Substitutions in an antibody Fv against Acinetobacter TrbM

The target is the TrbM protein of Acinetobacter, possibly a single domain of it: MNKIFLTCLVVVCSSISNAKVETVKLEDCKDNADLLGYVTSIQGICGLHVDQQSKLMQYINQTNRKCIATYGEKSMANATKMGIFSVKAEMDDVGRNSTCARALQDYSEFFDFKR

The starting binder is an antibody Fv: VH: QVQLVQSGAEVKKPGSSVKVSCKASGGSSSRYAVGWVRQAPGQGLEWVGSVLVVVGTTNYARKFQGRVTITADKSSNIAYMELTSLRFEDTAVYYCARQPFFKSYLRRQQNGDERYVWGQGTTVTVSS VL: QSALTQPPSASGSPGQSVTISCTGTYNDIGRYNSVSWYQQHAGKVPKLMIFEVKLRPSGVPDRFSGSKSGNTASLTVSGLQAEDEADYYCSSNVNGFKKIVFGGGTKLTVL

The site is a mostly helical surface with acidic residues, including Glu27, Asp31, Asp34 and Glu109, alongside the nonpolar and aromatic Leu35, Tyr38, Leu56, Tyr59 and Tyr107. Binder residues carry H: for the heavy chain or L: for the light chain, and target residues have no prefix. Numbering is sequential along each chain. Every structure and effect described here is a computed prediction, not a measurement. Each mutant is made from the running best, initially the starting design, and compared with it.

Is H:R31L predicted to compromise binding relative to the starting design?

Result: No, it is a predicted improvement. In CDR-H1, H:Arg31 lies against Asp28 and Asn32 and hydrogen-bonds to the latter. Leucine instead packs on Leu35 and Tyr59, and neighbouring H:Ser30 gains a backbone hydrogen bond to Tyr59. Covering this nonpolar patch seems worth more than arginine's polar contact. This mutant becomes the running best.

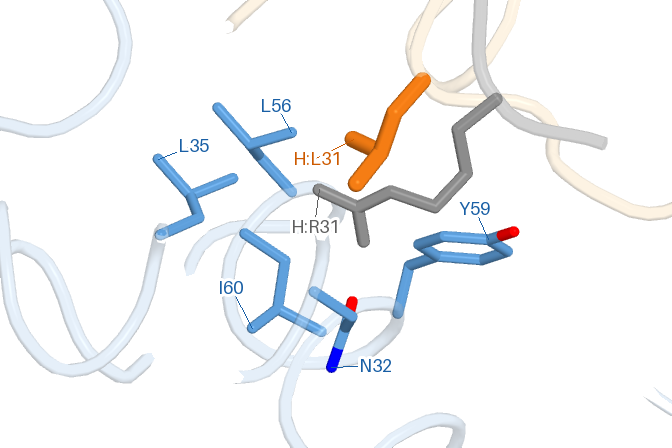
H:R31L near Asn32, Leu35 and Tyr59, with the old side chain gray, the new one orange and target residues blue. In every panel, a dashed line is a polar contact in that particular model; only those that persist from model to model count as bonds in the text.

What is the predicted binding outcome of H:F102T with H:S104D?

Result: A reduction. In CDR-H3, H:Phe102 rests on Asp34, Leu35, Tyr38 and Tyr107, whereas threonine only grazes Asp31 and Tyr107. H:Ser104 hydrogen-bonds to Asp34 and Ser86, whereas aspartate puts a negative charge beside Asp34. The pose shifts, and both lost packing and repulsion may contribute.

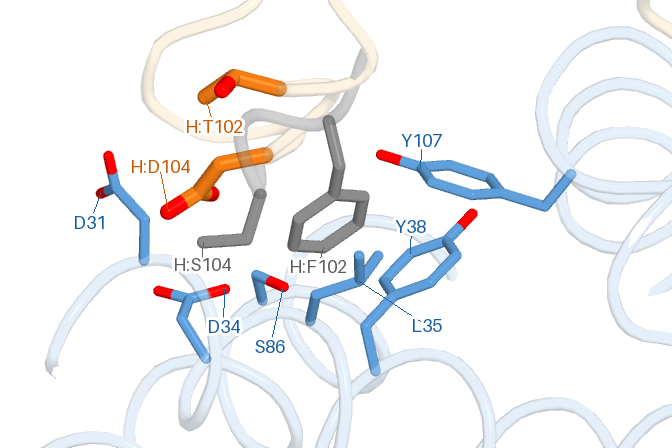
H:F102T and H:S104D near Asp34, Leu35, Tyr38 and Tyr107.

Is the mutant with H:S28R and L:N93S predicted to be the better binder?

Result: No, it is predicted comparable. H:Arg28 trades serine's hydrogen bond to Asp28 for salt bridges with Glu27 and Asp31, while H:Ser30 loses Tyr59 and H:Ser104 loses its bond to Asp34. These changes may cancel. CDR-L3 position L:93 makes no steady contact either way. Neither substitution is kept.

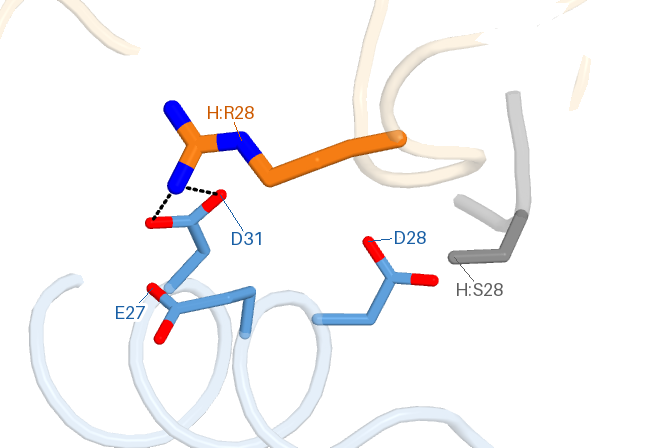
H:S28R near Glu27, Asp28 and Asp31.

Is predicted binding better after H:V55I with L:F97Y, or not?

Result: Better, yes. In CDR-H2, the longer H:Ile55 keeps valine's packing on Lys55 and Leu56 and also reaches Glu109. In CDR-L3, L:Phe97 has no steady contact, but tyrosine adds a hydroxyl that can hydrogen-bond to Glu109, and the bond forms. Either could account for the gain, and both are carried forward.

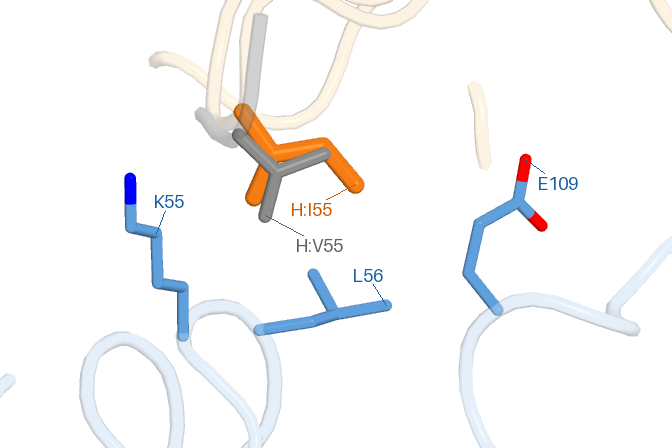
H:V55I near Lys55, Leu56 and Glu109.

Does H:L31S leave the predicted affinity intact?

Result: No, predicted affinity drops. Serine gives up leucine's packing on Leu35 and Tyr59 and merely brushes Asp31. The backbone bond from H:Ser30 to Tyr59 also goes. Serine is probably too short and polar to cover the patch, so leucine stays.

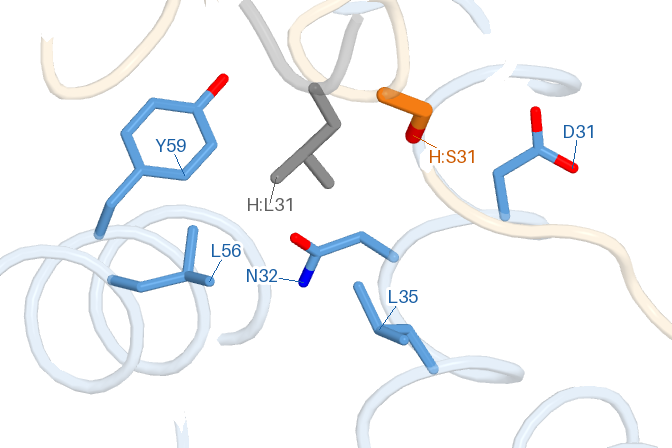
H:L31S near Asp31, Leu35 and Tyr59.

Would H:F102L be expected to tighten or loosen the grip on the target?

Result: Neither, likely. Leucine keeps Leu35 but lets go of the ring's other partners, Asp34, Tyr38 and Tyr107. H:Ser30 loses Tyr59, while H:Phe101 gains a backbone hydrogen bond to Tyr107, which may partly compensate. An aromatic ring appears dispensable in this setting, though the running best keeps phenylalanine.

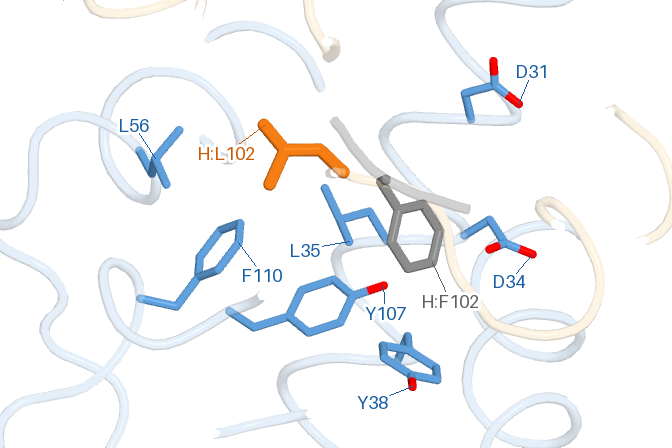
H:F102L near Asp34, Leu35, Tyr38 and Tyr107.

Is H:Y105P with L:S34D predicted to compromise binding relative to the running best?

Result: No, the prediction improves. H:Tyr105 lies along Ser86, Ala89, Glu90 and Asp93, hydrogen-bonding to Asp93. Proline packs on Tyr38 and Ser86 instead, and H:Phe101 gains contact with Leu35. Proline restricts the backbone and may hold CDR-H3 in a suitable shape. CDR-L1 position L:34 has no steady contact before or after, but an indirect effect remains possible. Both substitutions join the running best.

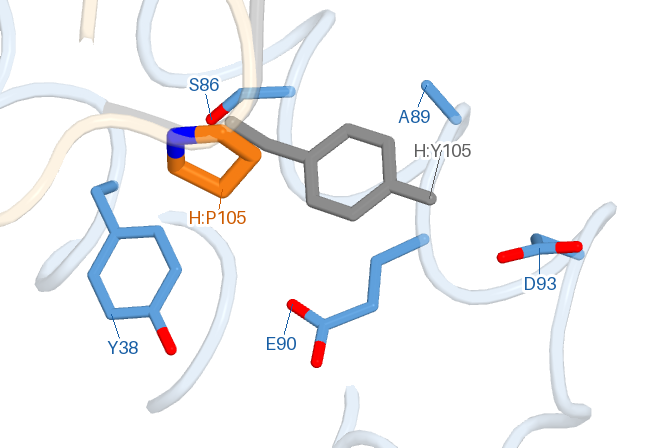
H:Y105P near Tyr38, Ser86, Glu90 and Asp93.

What binding outcome is predicted for H:S30K with H:S104P?

Result: A reduction. H:Lys30 preserves serine's packing and backbone bond with Tyr59. H:Pro104 touches Asp34 but cannot donate serine's hydrogen bond, and H:Lys103 loses its backbone bond to Tyr107. That suggests proline disturbs the loop here, although the pairing leaves the cause open.

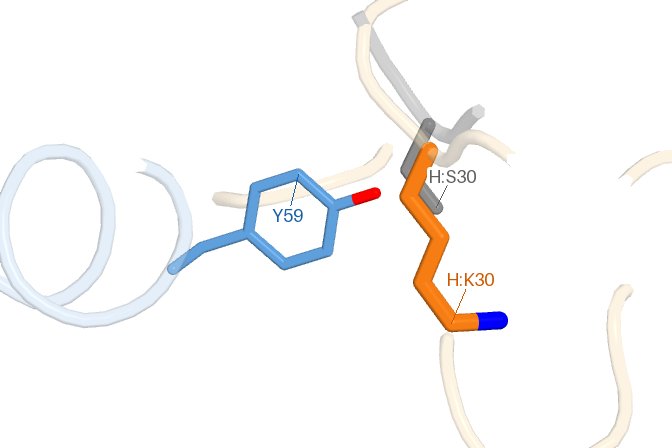
H:S30K beside Tyr59.

Do H:S30I and L:K98R together give the better predicted binder?

Result: No, it is predicted far worse. H:Ile30 leaves Tyr59 for Asp28, and nearby CDR-H1 residues lose backbone bonds to Lys25 and Asp28. L:Arg98 keeps lysine's salt bridge with Glu109 but exchanges hydrogen bonds to Ser108 and the Gln105 backbone for one to the Asp106 backbone. Either bulkier side chain may fit poorly, even where charge is preserved.

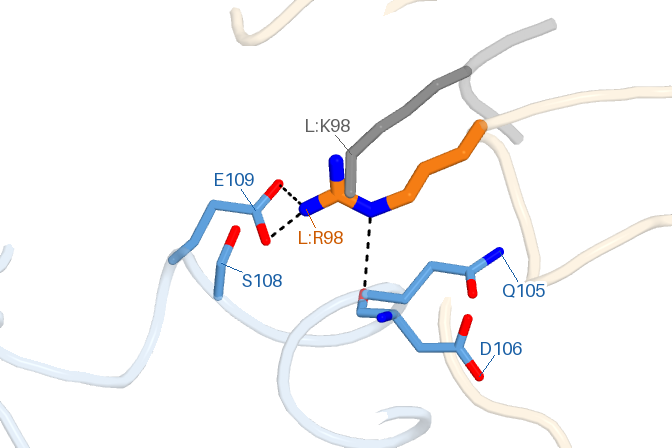
L:K98R near Gln105, Asp106, Ser108 and Glu109.

Is modelled binding better after H:L31K with L:Y97F, or not?

Result: Not. It is predicted much worse. In the running best, H:Leu31 packs on Asn32, Leu35 and Tyr59, and L:Tyr97 hydrogen-bonds to Glu109. The mutant puts a charge in place of the first and removes the hydroxyl of the second. It has no reliably predicted pose, so its contacts cannot explain the loss.

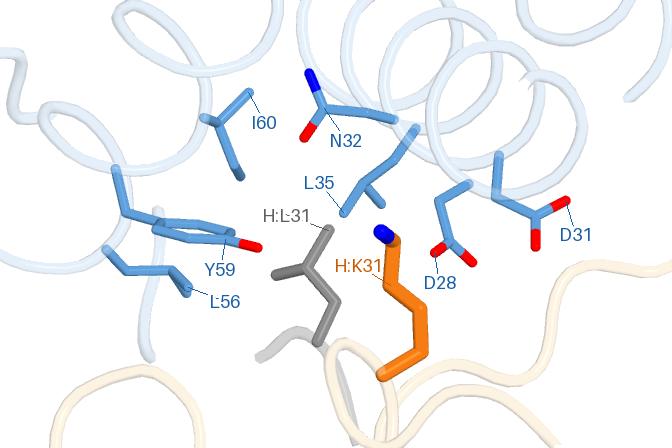
H:L31K with Asn32, Leu35 and Tyr59.

Is affinity expected to stay intact with H:F102M?

Result: No, predicted affinity drops sharply. Methionine packs on Leu56 in place of Asp34, Leu35, Tyr38 and Tyr107. The pose shifts, and CDR-H1 loses contacts with Val24 and Lys25. Since leucine is tolerated in an earlier running best, hydrophobicity alone seems insufficient. The shape of a flexible, unbranched chain may suit this spot poorly.

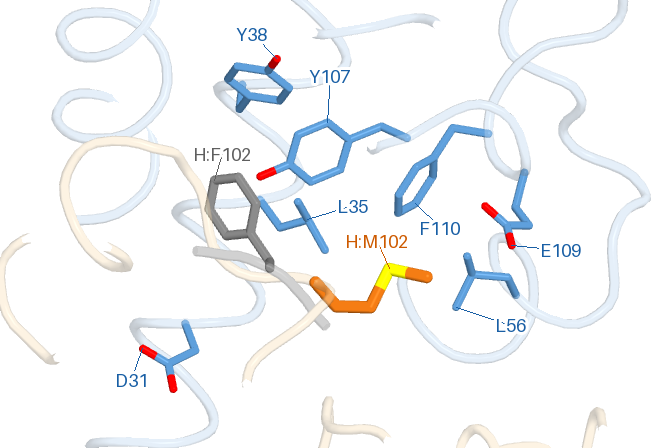
H:F102M near Leu35, Tyr38, Leu56 and Tyr107.

Would H:P105S with L:N95V tighten or loosen the predicted grip?

Result: Loosen it. H:Ser105 loses proline's packing on Tyr38 and only skims Ser86, and H:Lys103 loses its backbone bond to Tyr107. L:Val95 replaces asparagine's packing on Gln105 with glancing contacts to Gln105 and Asp106. A more flexible CDR-H3 could be responsible, but so could the weaker light-chain contact.

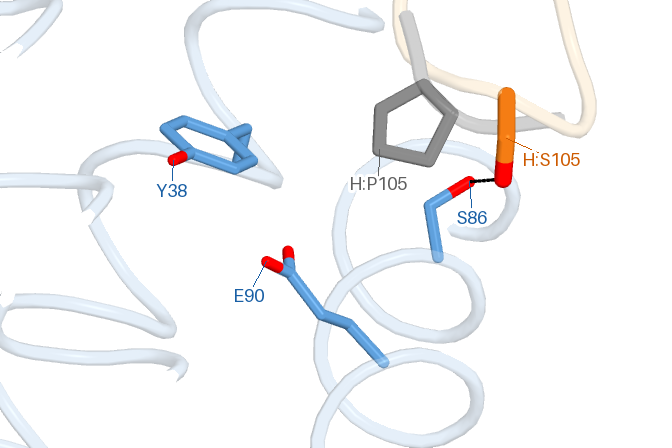
H:P105S near Tyr38, Ser86 and Glu90.

Does H:N111R compromise predicted binding relative to the running best?

Result: No, it about matches it. H:Asn111 in CDR-H3 has no steady contact, while arginine packs on Glu27 and Asp31 and forms salt bridges with Asp28 and Asp31. L:Arg31 loses a hydrogen bond to Gln105. Other binder arginines already serve this acidic patch, so another may add little. The substitution is not kept.

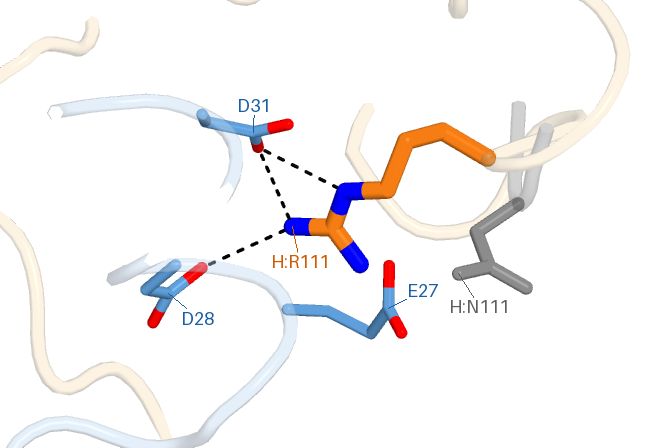
H:N111R near Glu27, Asp28 and Asp31.

What is the computed binding outcome of H:F102V with H:Q110F?

Result: A large reduction. H:Val102 retains Leu35 and Tyr107 but not Asp34 or Tyr38. Position H:110 makes only faint contact with Glu27 as either residue. Valine may be too short to fill the ring's place, but the contacts do not explain so large a loss, and H:Phe110 may share the responsibility.

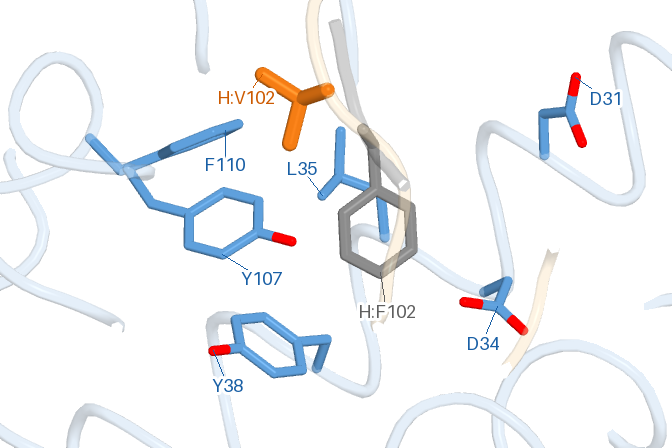
H:F102V near Asp34, Leu35, Tyr38 and Tyr107.

Is the mutant combining H:L31K and H:P105Y predicted to be the better binder?

Result: No, it is predicted worse. H:Lys31 hydrogen-bonds to Asn32 but abandons Leu35 and Tyr59, resembling the original arginine. H:Tyr105 returns to Ala89, Glu90 and Asp93, leaving Tyr38 and Ser86. CDR-H1 also loses contacts with Val24 and Lys25. The two new hydrogen bonds, to Asn32 and Asp93, apparently cannot repay the lost contacts.

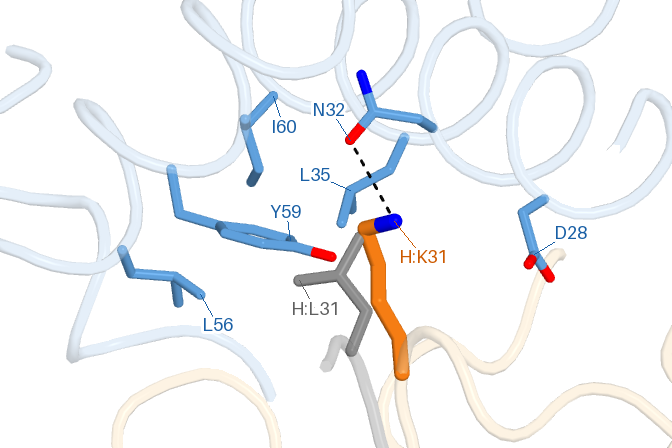
H:L31K near Asn32, Leu35 and Tyr59.

Is predicted binding better after L:Y97S, or not?

Result: Not. It is worse. Serine has a hydroxyl but makes no steady contact, so tyrosine's hydrogen bond to Glu109 disappears. H:Phe101 also loses Leu35, and H:Arg107 its salt bridge with Asp34. This single substitution supports a role for L:Tyr97, whose ring probably carries the hydroxyl far enough to reach the target.

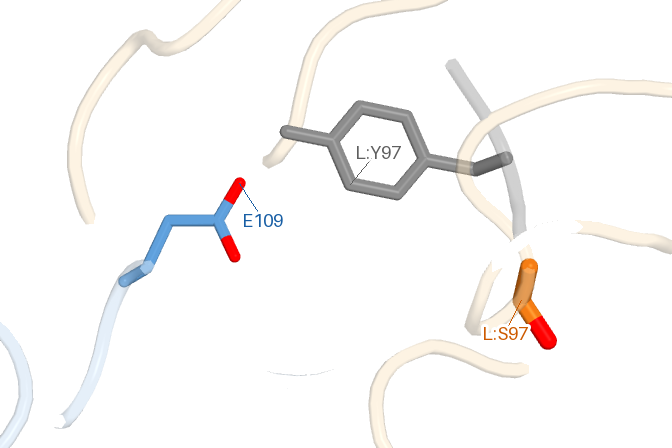
L:Y97S near Glu109.

Do H:F102N and H:S104Y leave the modelled affinity intact?

Result: No, predicted affinity drops. H:Asn102 keeps only a light touch on Tyr107 from phenylalanine's packing. H:Tyr104 loses serine's bond to Asp34 and just brushes the target's Arg102. H:Val54 and H:Phe101 both lose Leu56. A polar amide probably suits the nonpolar patch poorly, and tyrosine may be too bulky for serine's place, but their effects cannot be separated.

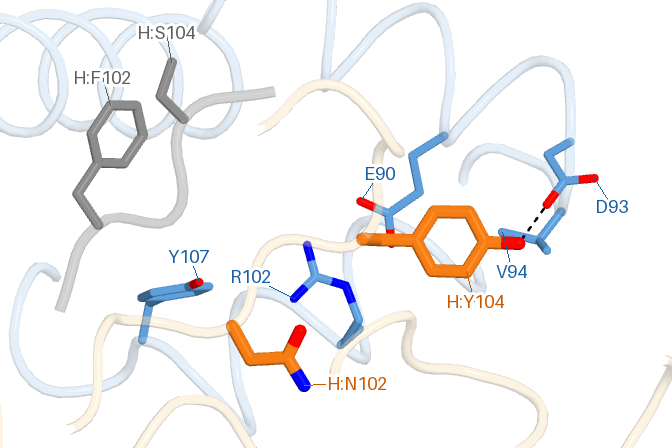
H:F102N and H:S104Y with Glu90, Asp93, Arg102 and Tyr107.

The overall best design carries H:R31L, H:V55I, H:Y105P, L:S34D and L:F97Y. It is predicted to bind far better than the starting design, with a confidently modelled interface.

Its sequence is: VH: QVQLVQSGAEVKKPGSSVKVSCKASGGSSSLYAVGWVRQAPGQGLEWVGSVLVVIGTTNYARKFQGRVTITADKSSNIAYMELTSLRFEDTAVYYCARQPFFKSPLRRQQNGDERYVWGQGTTVTVSS VL: QSALTQPPSASGSPGQSVTISCTGTYNDIGRYNDVSWYQQHAGKVPKLMIFEVKLRPSGVPDRFSGSKSGNTASLTVSGLQAEDEADYYCSSNVNGYKKIVFGGGTKLTVL

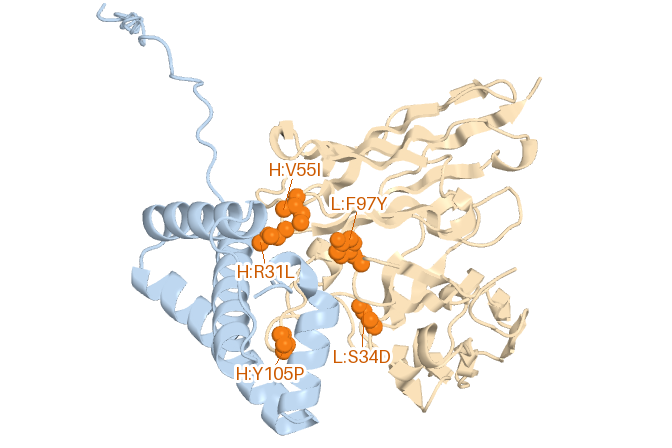
The final complex, with the target pale blue, the binder pale orange and side chains that differ from the start as orange spheres.

The predictions favor a binder that covers this target's nonpolar centre with well-fitting side chains. That means leucine at H:31 against Leu35 and Tyr59, and phenylalanine at H:102 against Leu35, Tyr38 and Tyr107, with leucine the only alternative seen to be tolerated. H:Phe101 and H:Leu106 add packing but are untested. H:Ile55 on Leu56 and H:Pro105 on Tyr38 also belong to the favored design, though neither is tested alone.

Around that centre, the predictions favor polar groups with the right reach: tyrosine at L:97 and lysine at L:98 for Glu109, and a small hydrogen-bond donor at H:104 for Asp34, with the last two supported only by paired substitutions. H:Arg107 and H:Arg115 pair with the acidic patch at Glu27 and Asp31, where extra arginines bring no predicted gain. The choices to avoid are small polar or positively charged residues at H:31, methionine at H:102 and serine at L:97. Paired substitutions also caution against short or polar side chains at H:102 and against aspartate, proline or tyrosine at H:104.